Side-chain swaps in a nanobody against a DUF4258 protein

The target was a bacterial DUF4258 domain-containing protein: MEGTKYFRDMLEERGINPSWVERAITTPEKVEDHDDGTRHFLRRIEEHENRWLRVVVNMRSQPNKAVTAFFDRRMRDKK

The starting nanobody, numbered sequentially along its chain, was: QVKLQESGGGLVQPGGSLRLSCASSVPILSFNAMGWYRQAPGKQRELVAGITPSGSTDYADSVKGRFTISRDDAKNTVFLQMNSLTTEDTAVYYCNALTLRIYTLSEYWGQGTQVTVSS

In silico complex, binder last:
Amino acid sequence: MEGTKYFRDMLEERGINPSWVERAITTPEKVEDHDDGTRHFLRRIEEHENRWLRVVVNMRSQPNKAVTAFFDRRMRDKK
Amino acid sequence: QVKLQESGGGLVQPGGSLRLSCASSVPILSFNAMGWYRQAPGKQRELVAGITPSGSTDYADSVKGRFTISRDDAKNTVFLQMNSLTTEDTAVYYCNALTLRIYTLSEYWGQGTQVTVSS
């Protein structure tokens, strides 16, 4: 079973549209490199009240795999 | 193999302009996104601008209105037009490209080009 099934199931459970994940990765507003070897792609999602979506990609795997995504309240203004 | 080569960096006075180019060894239509990052001494590399094959763009807040990213698919080249430069824009600028398949990411980087804004 591929790891992408687990990630897709997580998106469905959290109500995150897969196209939002792609948008965050391809047109991020902010990108962070973290010490645990992950890269975080951040983008506000216009159709979701401009909330900040954080997509976390493991940059130490081959290929680099998305591992989680969530709306990050720490990034907000008051929306 | 994919190779990205930046050019156009240099020394410029505040208020000046530079145009960076990033030439790809493969068709840039094959990438899901391309963009520019920069890294100043002692700082983390930060996103400057990004562009997709459809022409969608986005910019860091610090450069909006001053920088323009564009692409020429026939020349396999992405550009960054940088206007109204300030000393805070001094950094090594890196070209970046990525492909995305089913939540997996392949990423490619250029070697970087130095931009120095100094009076």
């Amino acid at each position: 079973m591929e790891g992408t099934k687990y990630f897709r199931d997580m998106l469905e459970e959290r109500g995150i549209n897969p196209s939002w994940v792609e948008r965050a990765i391809t047109t991020p507003e902010k990108v962070e490199d973290h010490d645990d070897g992950t890269r975080h792609f951040l983008r506000r999602i216009e159709e979701h009240e401009n909330r900040w979506l954080r997509v976390v990609v493991n940059m130490r795997s081959q290929p680099n795999k998305a591992v989680t995504a969530f709306f990050d309240r720490r990034m907000r203004d008051k929306k | 193999q994919v190779k990205l080569q930046e050019s156009g960096g240099g020394l410029v006075q505040p208020g000046g302009s530079l145009r960076l180019s990033c030439a790809s060894s493969v068709p840039i239509l094959s990438f899901n996104a391309m963009g520019w990052y920069r890294q100043a001494p002692g700082k983390q590399r930060e996103l400057v601008a990004g562009i997709t094959p459809s022409g969608s763009t986005d910019y860091a807040d610090s450069v909006k209105g001053r920088f323009t990213i564009s692409r020429d698919d026939a020349k396999n080249t992405v550009f960054l037009q940088m206007n109204s430069l300030t000393t805070e824009d001094t950094a090594v600028y890196y070209c970046n490209a990525l492909t995305l398949r089913i939540y997996t990411l392949s990423e490619y980087w250029g070697q970087g080009t130095q931009v120095t804004v100094s009076s």

Nothing was measured in an assay; every structure and every effect on binding came from a model's predictions.

1. Taken on its own, E107D appeared binding-neutral in the model. Glutamate 107, in the binder's CDR3 loop, formed a salt bridge with target R39, and aspartate formed the same bridge with a side chain shorter by a carbon. The negative charge therefore seemed to matter more than the exact reach in this setting. The starting design remained the reference, the best design so far and the parent of the next candidate.

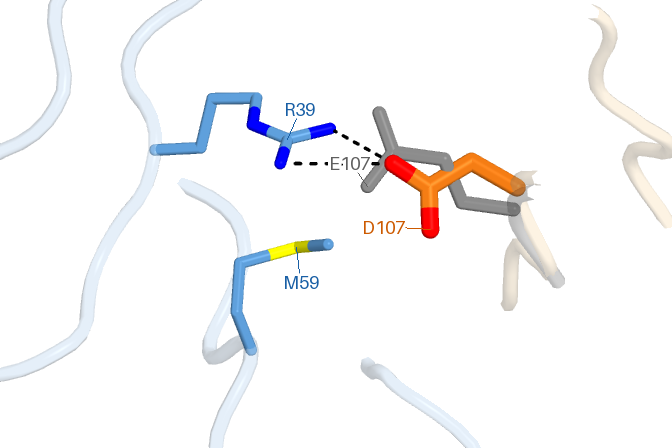
E107D near target R39 and M59, with the old side chain in gray, the new one in orange and target residues in blue. Each close-up shows one of several predicted models, with close polar atoms joined by dashes; the text counts only contacts that most of the models share.

2. For the T104D candidate, the predicted strength of binding persisted. The CDR3 threonine had rested against target P63 and K65, whereas aspartate kept only P63, and binder Y103 also lost touch with target L11. An acid near a lysine might have been expected to pair with it, but no salt bridge to target K65 appeared. The swap was not kept.

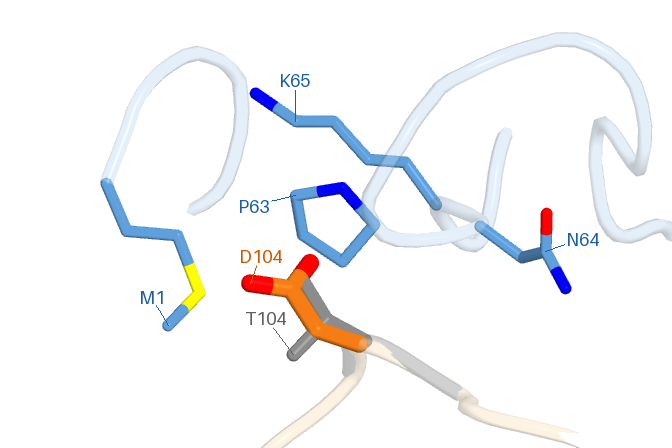
T104D beside target P63, N64 and K65.

3. Once L105F was made, the binder was predicted to grip the target more loosely than the reference did. This CDR3 leucine had sat among target F41, V57 and M59 while its backbone hydrogen-bonded to target N64. With phenylalanine, the model could not place the binder reliably, so there were no new contacts to examine. A rigid ring may have been too bulky for this hydrophobic patch, and the reference stood.

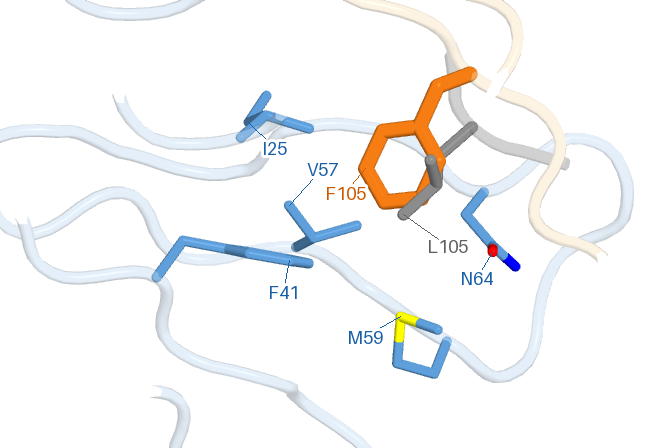
L105F among target I25, F41, V57, M59 and N64.

4. As a result of T104V/L105V, predicted affinity toward the target was gained. Binder V104 kept the contact with target P63 and gave up K65. Binder V105 left target F41 and M59, stayed against V57 and picked up I25, with its backbone still bonded to N64. Valine branches at its beta carbon and favors an extended backbone, which may have suited a stretch of CDR3 that pairs with the target's main chain. Neither swap could be credited separately, and both entered the new reference.

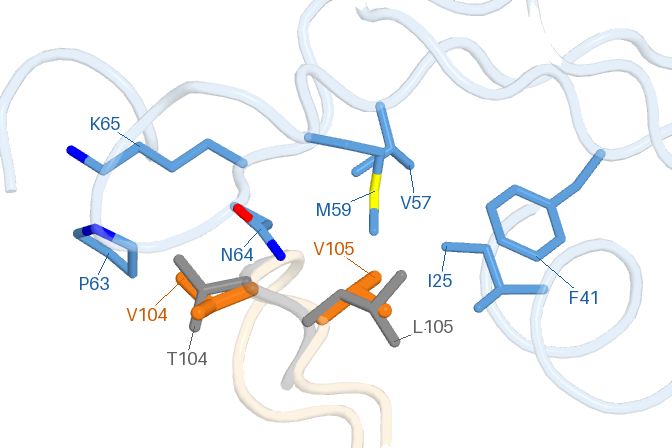
T104V/L105V with target I25, F41, V57, M59, P63 and K65.

5. For N32Y/V105L, computed binding to the target was much lower. Binder N32, in CDR1, had only grazed target T26, while V105 had met target I25 and V57; after the swaps, no dependable arrangement of the complex emerged. Leucine at 105 had been compatible with the starting interface, which cast suspicion on the large tyrosine, although undoing the valine may also have contributed. Both swaps were dropped.

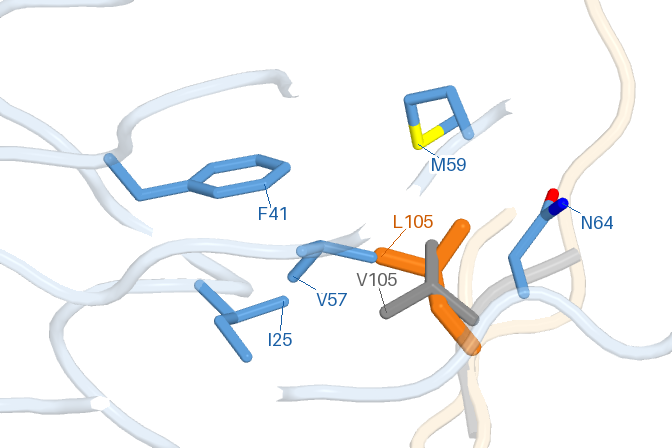
V105L surrounded by target I25, F41, V57 and M59.

6. By itself, D58N appeared to favor binding in the model. The CDR2 aspartate had formed a salt bridge with target R43. Asparagine gave that up, settled against target T27 and P28, and hydrogen-bonded to the backbone of P28. An amide can donate a hydrogen bond where a carboxylate cannot, and removing the charge may also have eased repulsion from target E29, which lay near the aspartate in the starting design. This candidate became the reference.

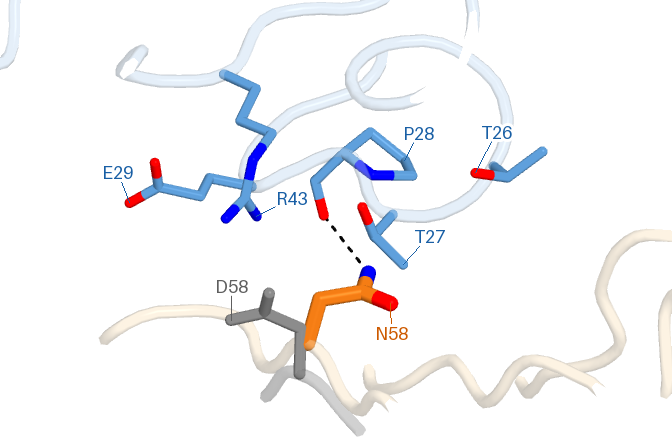
D58N near target T27, P28, E29 and R43.

7. For the S56Y/N58H candidate, the modelled strength of binding shrank. Binder position 56, in CDR2, made no lasting contact as either serine or tyrosine. Histidine at 58 still lay against target T27 and P28 but lacked the hydrogen bond to the backbone, and the binder's framework residue L47 came away from target E29 and V31. Those losses suggested that the ring was a poor substitute for the amide, though the pair of swaps left the cause uncertain. The reference was retained.

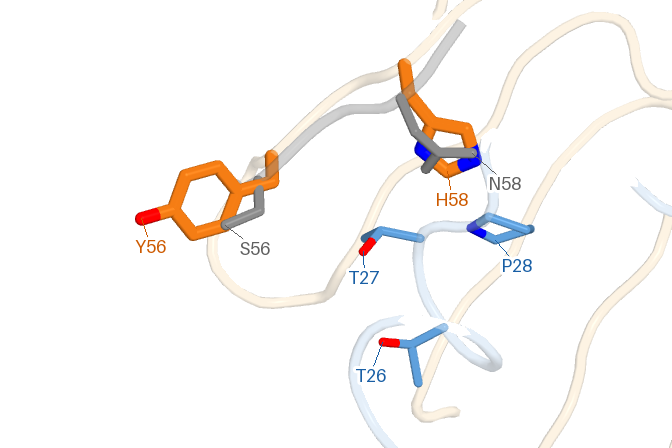
S56Y/N58H alongside target T26, T27 and P28.

8. With N58D/Y103F in place, the binder was expected to hold the target more loosely than the reference did. Aspartate 58 recovered its salt bridge with target R43 at the expense of the T27 and P28 contacts, including the hydrogen bond. In CDR3, phenylalanine 103 preserved the tyrosine's contacts with target F7, R8, L11 and V21 and added P18. Since candidate 6 had isolated the benefit of asparagine, its reversal was the likelier cause. Neither swap went forward.

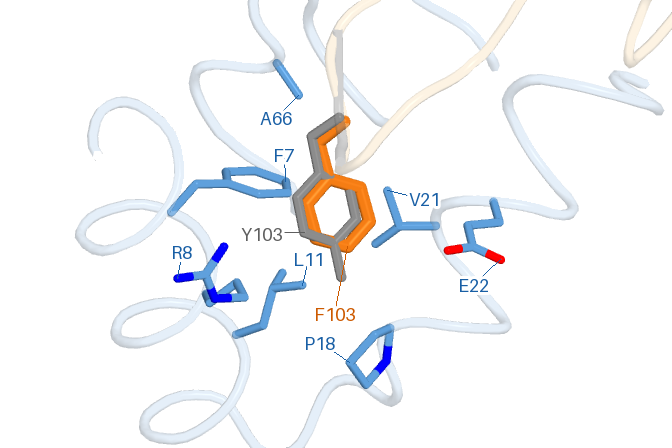
Y103F among target F7, R8, L11, P18 and V21.

9. Following T52S/I102T, predicted affinity was neither gained nor lost. Binder T52, in CDR2, had brushed target T26 and T27, and serine brushed only T27. Binder I102, in CDR3, had leaned on target T4, whereas threonine made just glancing contact with T4 and R8. Binder N58 also eased away from target P28. Smaller, more polar side chains seemed to be tolerated at these lightly engaged positions, but the reference did not change.

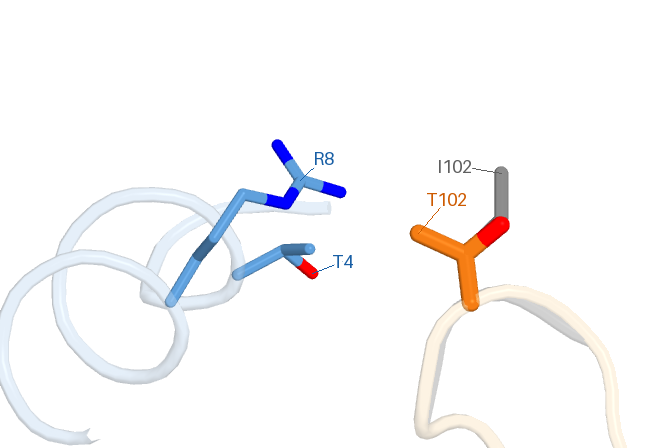
I102T next to target T4 and R8.

10. For N32R/A33Y, predicted binding was far lower. In the reference, the small CDR1 residue A33 sat directly against target T26, with binder N32 just skimming the same threonine. The candidate yielded no trustworthy bound structure. Both swaps added considerable bulk where the proteins already came close, so crowding was a reasonable inference, though it could not be assigned to either position. The candidate was discarded.

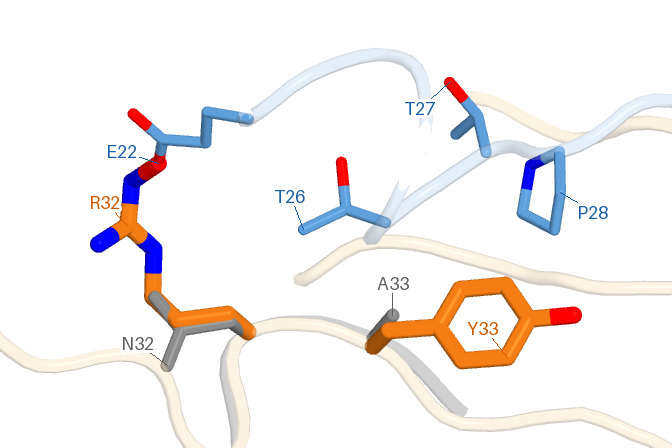
N32R/A33Y facing target E22, T26, T27 and P28.

11. Taken together, the swaps Y59K/Y103W appeared binding-neutral in the model. Binder position 59, in CDR2, had no stable partner before or after. Tryptophan 103 kept target F7 and V21 and the main-chain hydrogen bond with A66, while exchanging R8 and L11 for T4, P18 and E22. This helical part of the target seemed able to accept a larger aromatic ring, with new contacts perhaps offsetting the old. The reference kept both tyrosines.

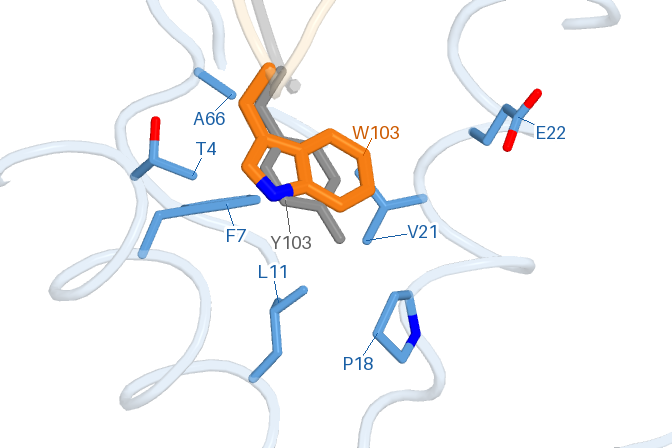
Y103W with target T4, F7, L11, P18, V21 and E22.

12. With S56D, the computed strength of binding held. Neither serine nor aspartate engaged the target consistently from this CDR2 position, just as tyrosine had not in candidate 7. The added charge presumably stayed in solvent, with nothing on the target to attract or repel, and the swap was left behind.

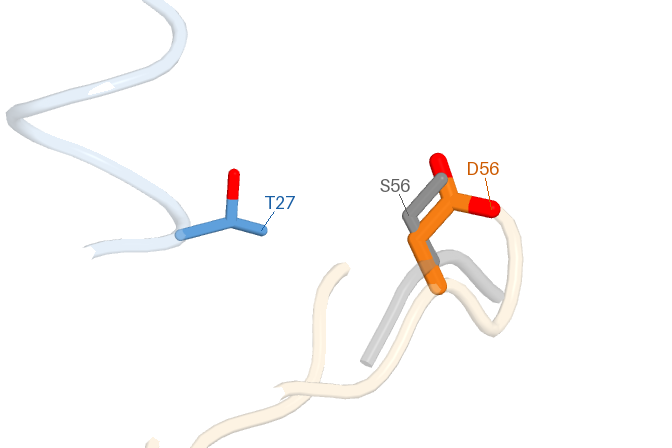
S56D shown with target T27.

13. Once L100S was made, the modelled grip on the target was looser than that of the reference. This CDR3 leucine had covered target E22 and I25 on a helix, whereas serine scarcely reached I25. A leucine can bury both a hydrophobic neighbor and the carbon stem of a glutamate, and a short hydroxyl side chain probably left that surface exposed. Leucine stayed in the reference.

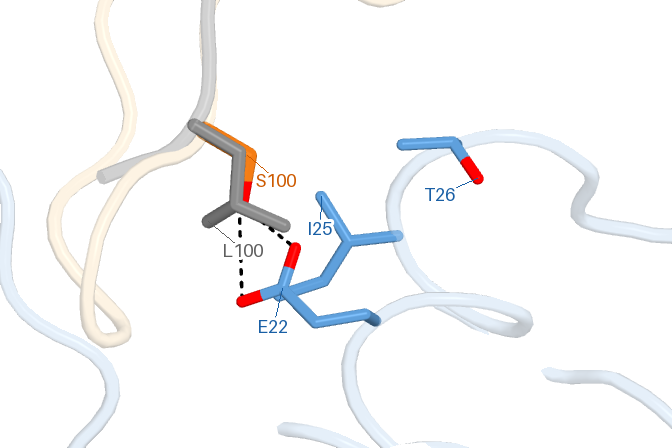
L100S beside target E22, I25 and T26.

14. As a result of I102L/S106K, the binder gained predicted affinity. Within CDR3, leucine 102 touched target T4 more lightly than isoleucine had, and position 106 found no steady partner as serine or lysine. Nearby, binder E107 now nestled against target R39 in addition to forming its salt bridge, while binder V105 lost part of its hydrogen bonding to target N64 but kept the main-chain pairing. These contacts did not clearly explain the gain. Both swaps were carried into the new reference.

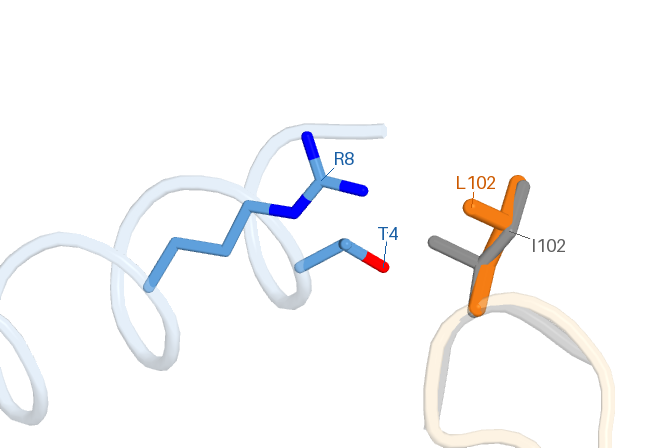
I102L near target T4 and R8.

15. For L100I/Y103L, modelled binding was sharply lower. Isoleucine 100 met target E22 and I25 as leucine had. Leucine 103 retained target F7 and the backbone bond with A66 but no longer reached R8, L11 or V21. Binder L98 also parted from target F41, and binder E107 lost its close fit against target R39. The missing aromatic ring was the likelier culprit, since leucine offers less surface to span this site, though an effect of L100I could not be excluded. The reference stood.

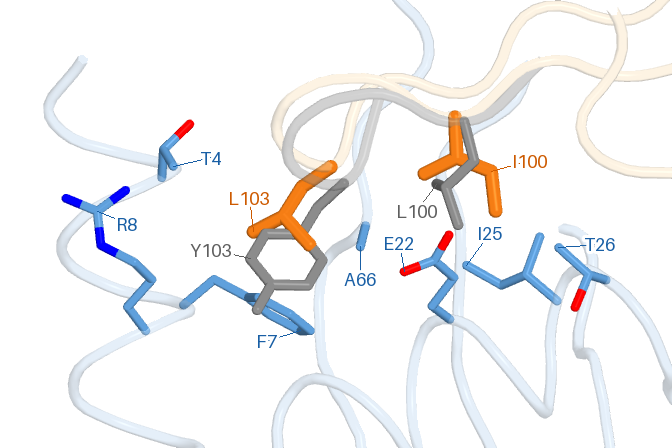
L100I/Y103L with target F7, R8, E22, I25 and A66.

16. Taken alone, Y103F appeared to leave predicted binding about the same. Phenylalanine maintained the contacts with target F7, R8, L11 and V21 and the backbone bond with A66, and it also reached P18. The tyrosine hydroxyl thus seemed dispensable as long as the ring remained. This result also strengthened the case that N58D had caused the decline in candidate 8. The reference kept tyrosine.

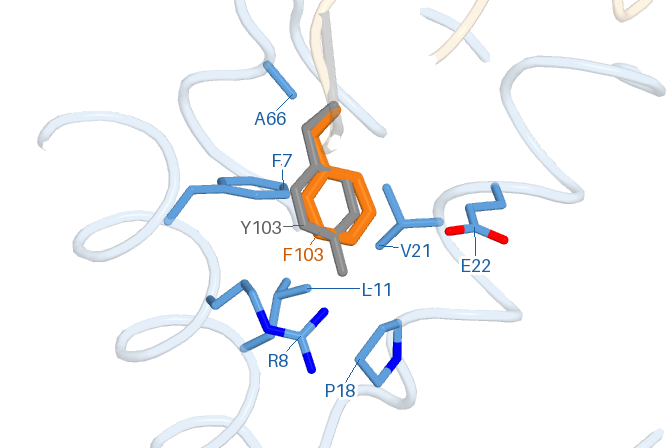
Y103F beside target F7, R8, L11, P18, V21 and A66.

17. For the V105H candidate, the predicted strength of binding shrank greatly. Valine had contacted target I25 and V57. Histidine left I25 and lay against target F41, V57, M59 and N64, with the main-chain pairing intact. Meanwhile, binder L98 lost target I25 and F41, and binder E107 sat less snugly on target R39. A polar ring in this hydrophobic patch probably paid a price for shedding water and may have displaced neighboring parts of CDR3. The swap was rejected.

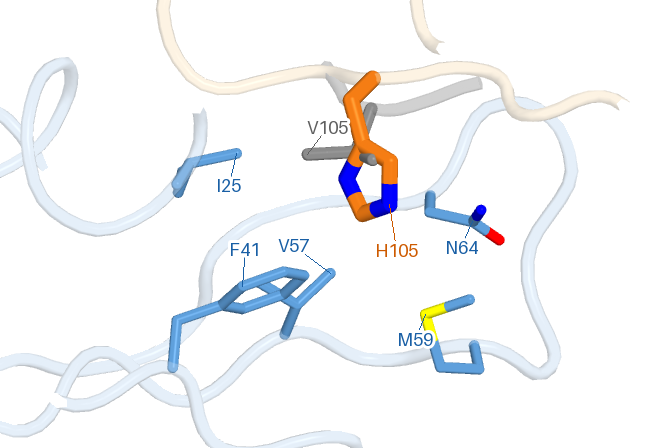
V105H amid target I25, F41, V57, M59 and N64.

18. After N32L/E107D, the binder was expected to grip far more loosely than the reference did. Leucine 32 grazed target T26 much as asparagine had. Aspartate 107 kept the salt bridge with target R39 but lost the close side-chain fit, while binder V105 regained its earlier hydrogen bonding to target N64. Such modest changes did not account for so large a drop. E107D had been neutral in candidate 1, which pointed toward N32L, although glutamate had not then fitted so closely against the arginine. Neither swap was adopted.

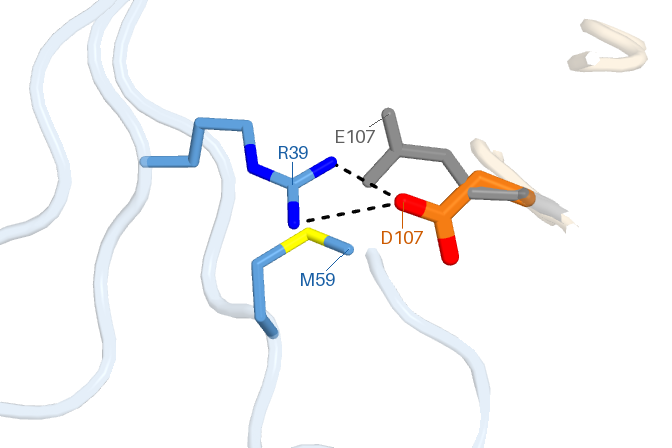
E107D alongside target R39 and M59.

19. With V105I, computed affinity was neither gained nor lost. Isoleucine kept target I25 and V57 and the main-chain bond with N64, and extended to F41 and M59, while binder E107 lost its snug contact with target R39. Like valine, isoleucine is nonpolar and beta-branched, which may explain why it was tolerated where rings were not. Touching more of the patch brought no clear benefit, and valine was retained.

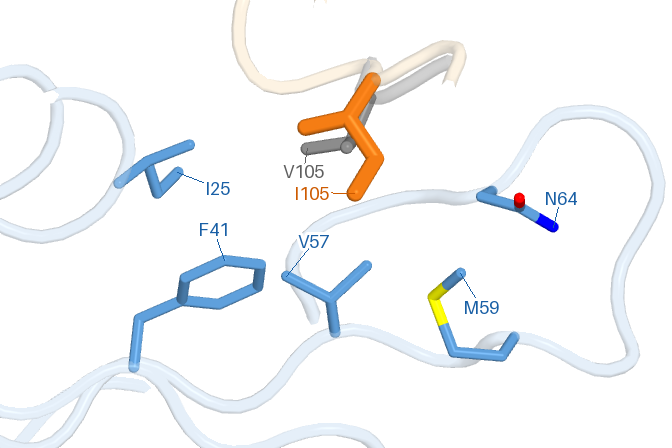
V105I with target I25, F41, V57, M59 and N64.

The best design overall was candidate 14, which carried D58N/I102L/T104V/L105V/S106K and was predicted to bind far better than the starting nanobody: QVKLQESGGGLVQPGGSLRLSCASSVPILSFNAMGWYRQAPGKQRELVAGITPSGSTNYADSVKGRFTISRDDAKNTVFLQMNSLTTEDTAVYYCNALTLRLYVVKEYWGQGTQVTVSS

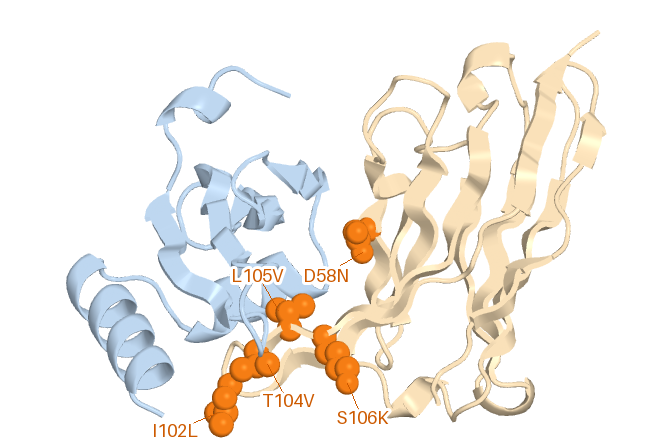
The final complex, with the target in pale blue, the binder in pale orange and side chains that differ from the start as orange spheres.

The predictions favored an interface carried mainly by hydrophobic CDR3 residues, with the backbone of binder positions 103 and 105 bonded to target A66 and N64. Position 103 did best with an aromatic ring against target F7 and V21, and tyrosine, phenylalanine and tryptophan all served. Position 105 suited valine or isoleucine against target I25 and V57, and position 100 favored leucine over serine against target E22 and I25. Binder L98 and V104 extended this surface, and an acid at 107 paired with target R39. V104 arrived together with V105, and L102 with K106, so their individual worth remained unknown.

Outside CDR3, the predictions favored asparagine at binder position 58, whose hydrogen bond to the backbone of target P28 seemed more useful than aspartate's salt bridge. They argued against rings at 105, a small polar residue at 100, and aspartate or histidine at 58, and probably against losing the ring at 103. Every candidate that altered binder N32 fared much worse, though always alongside another swap, so the predictions favored leaving the compact N32 and A33 in place opposite target T26.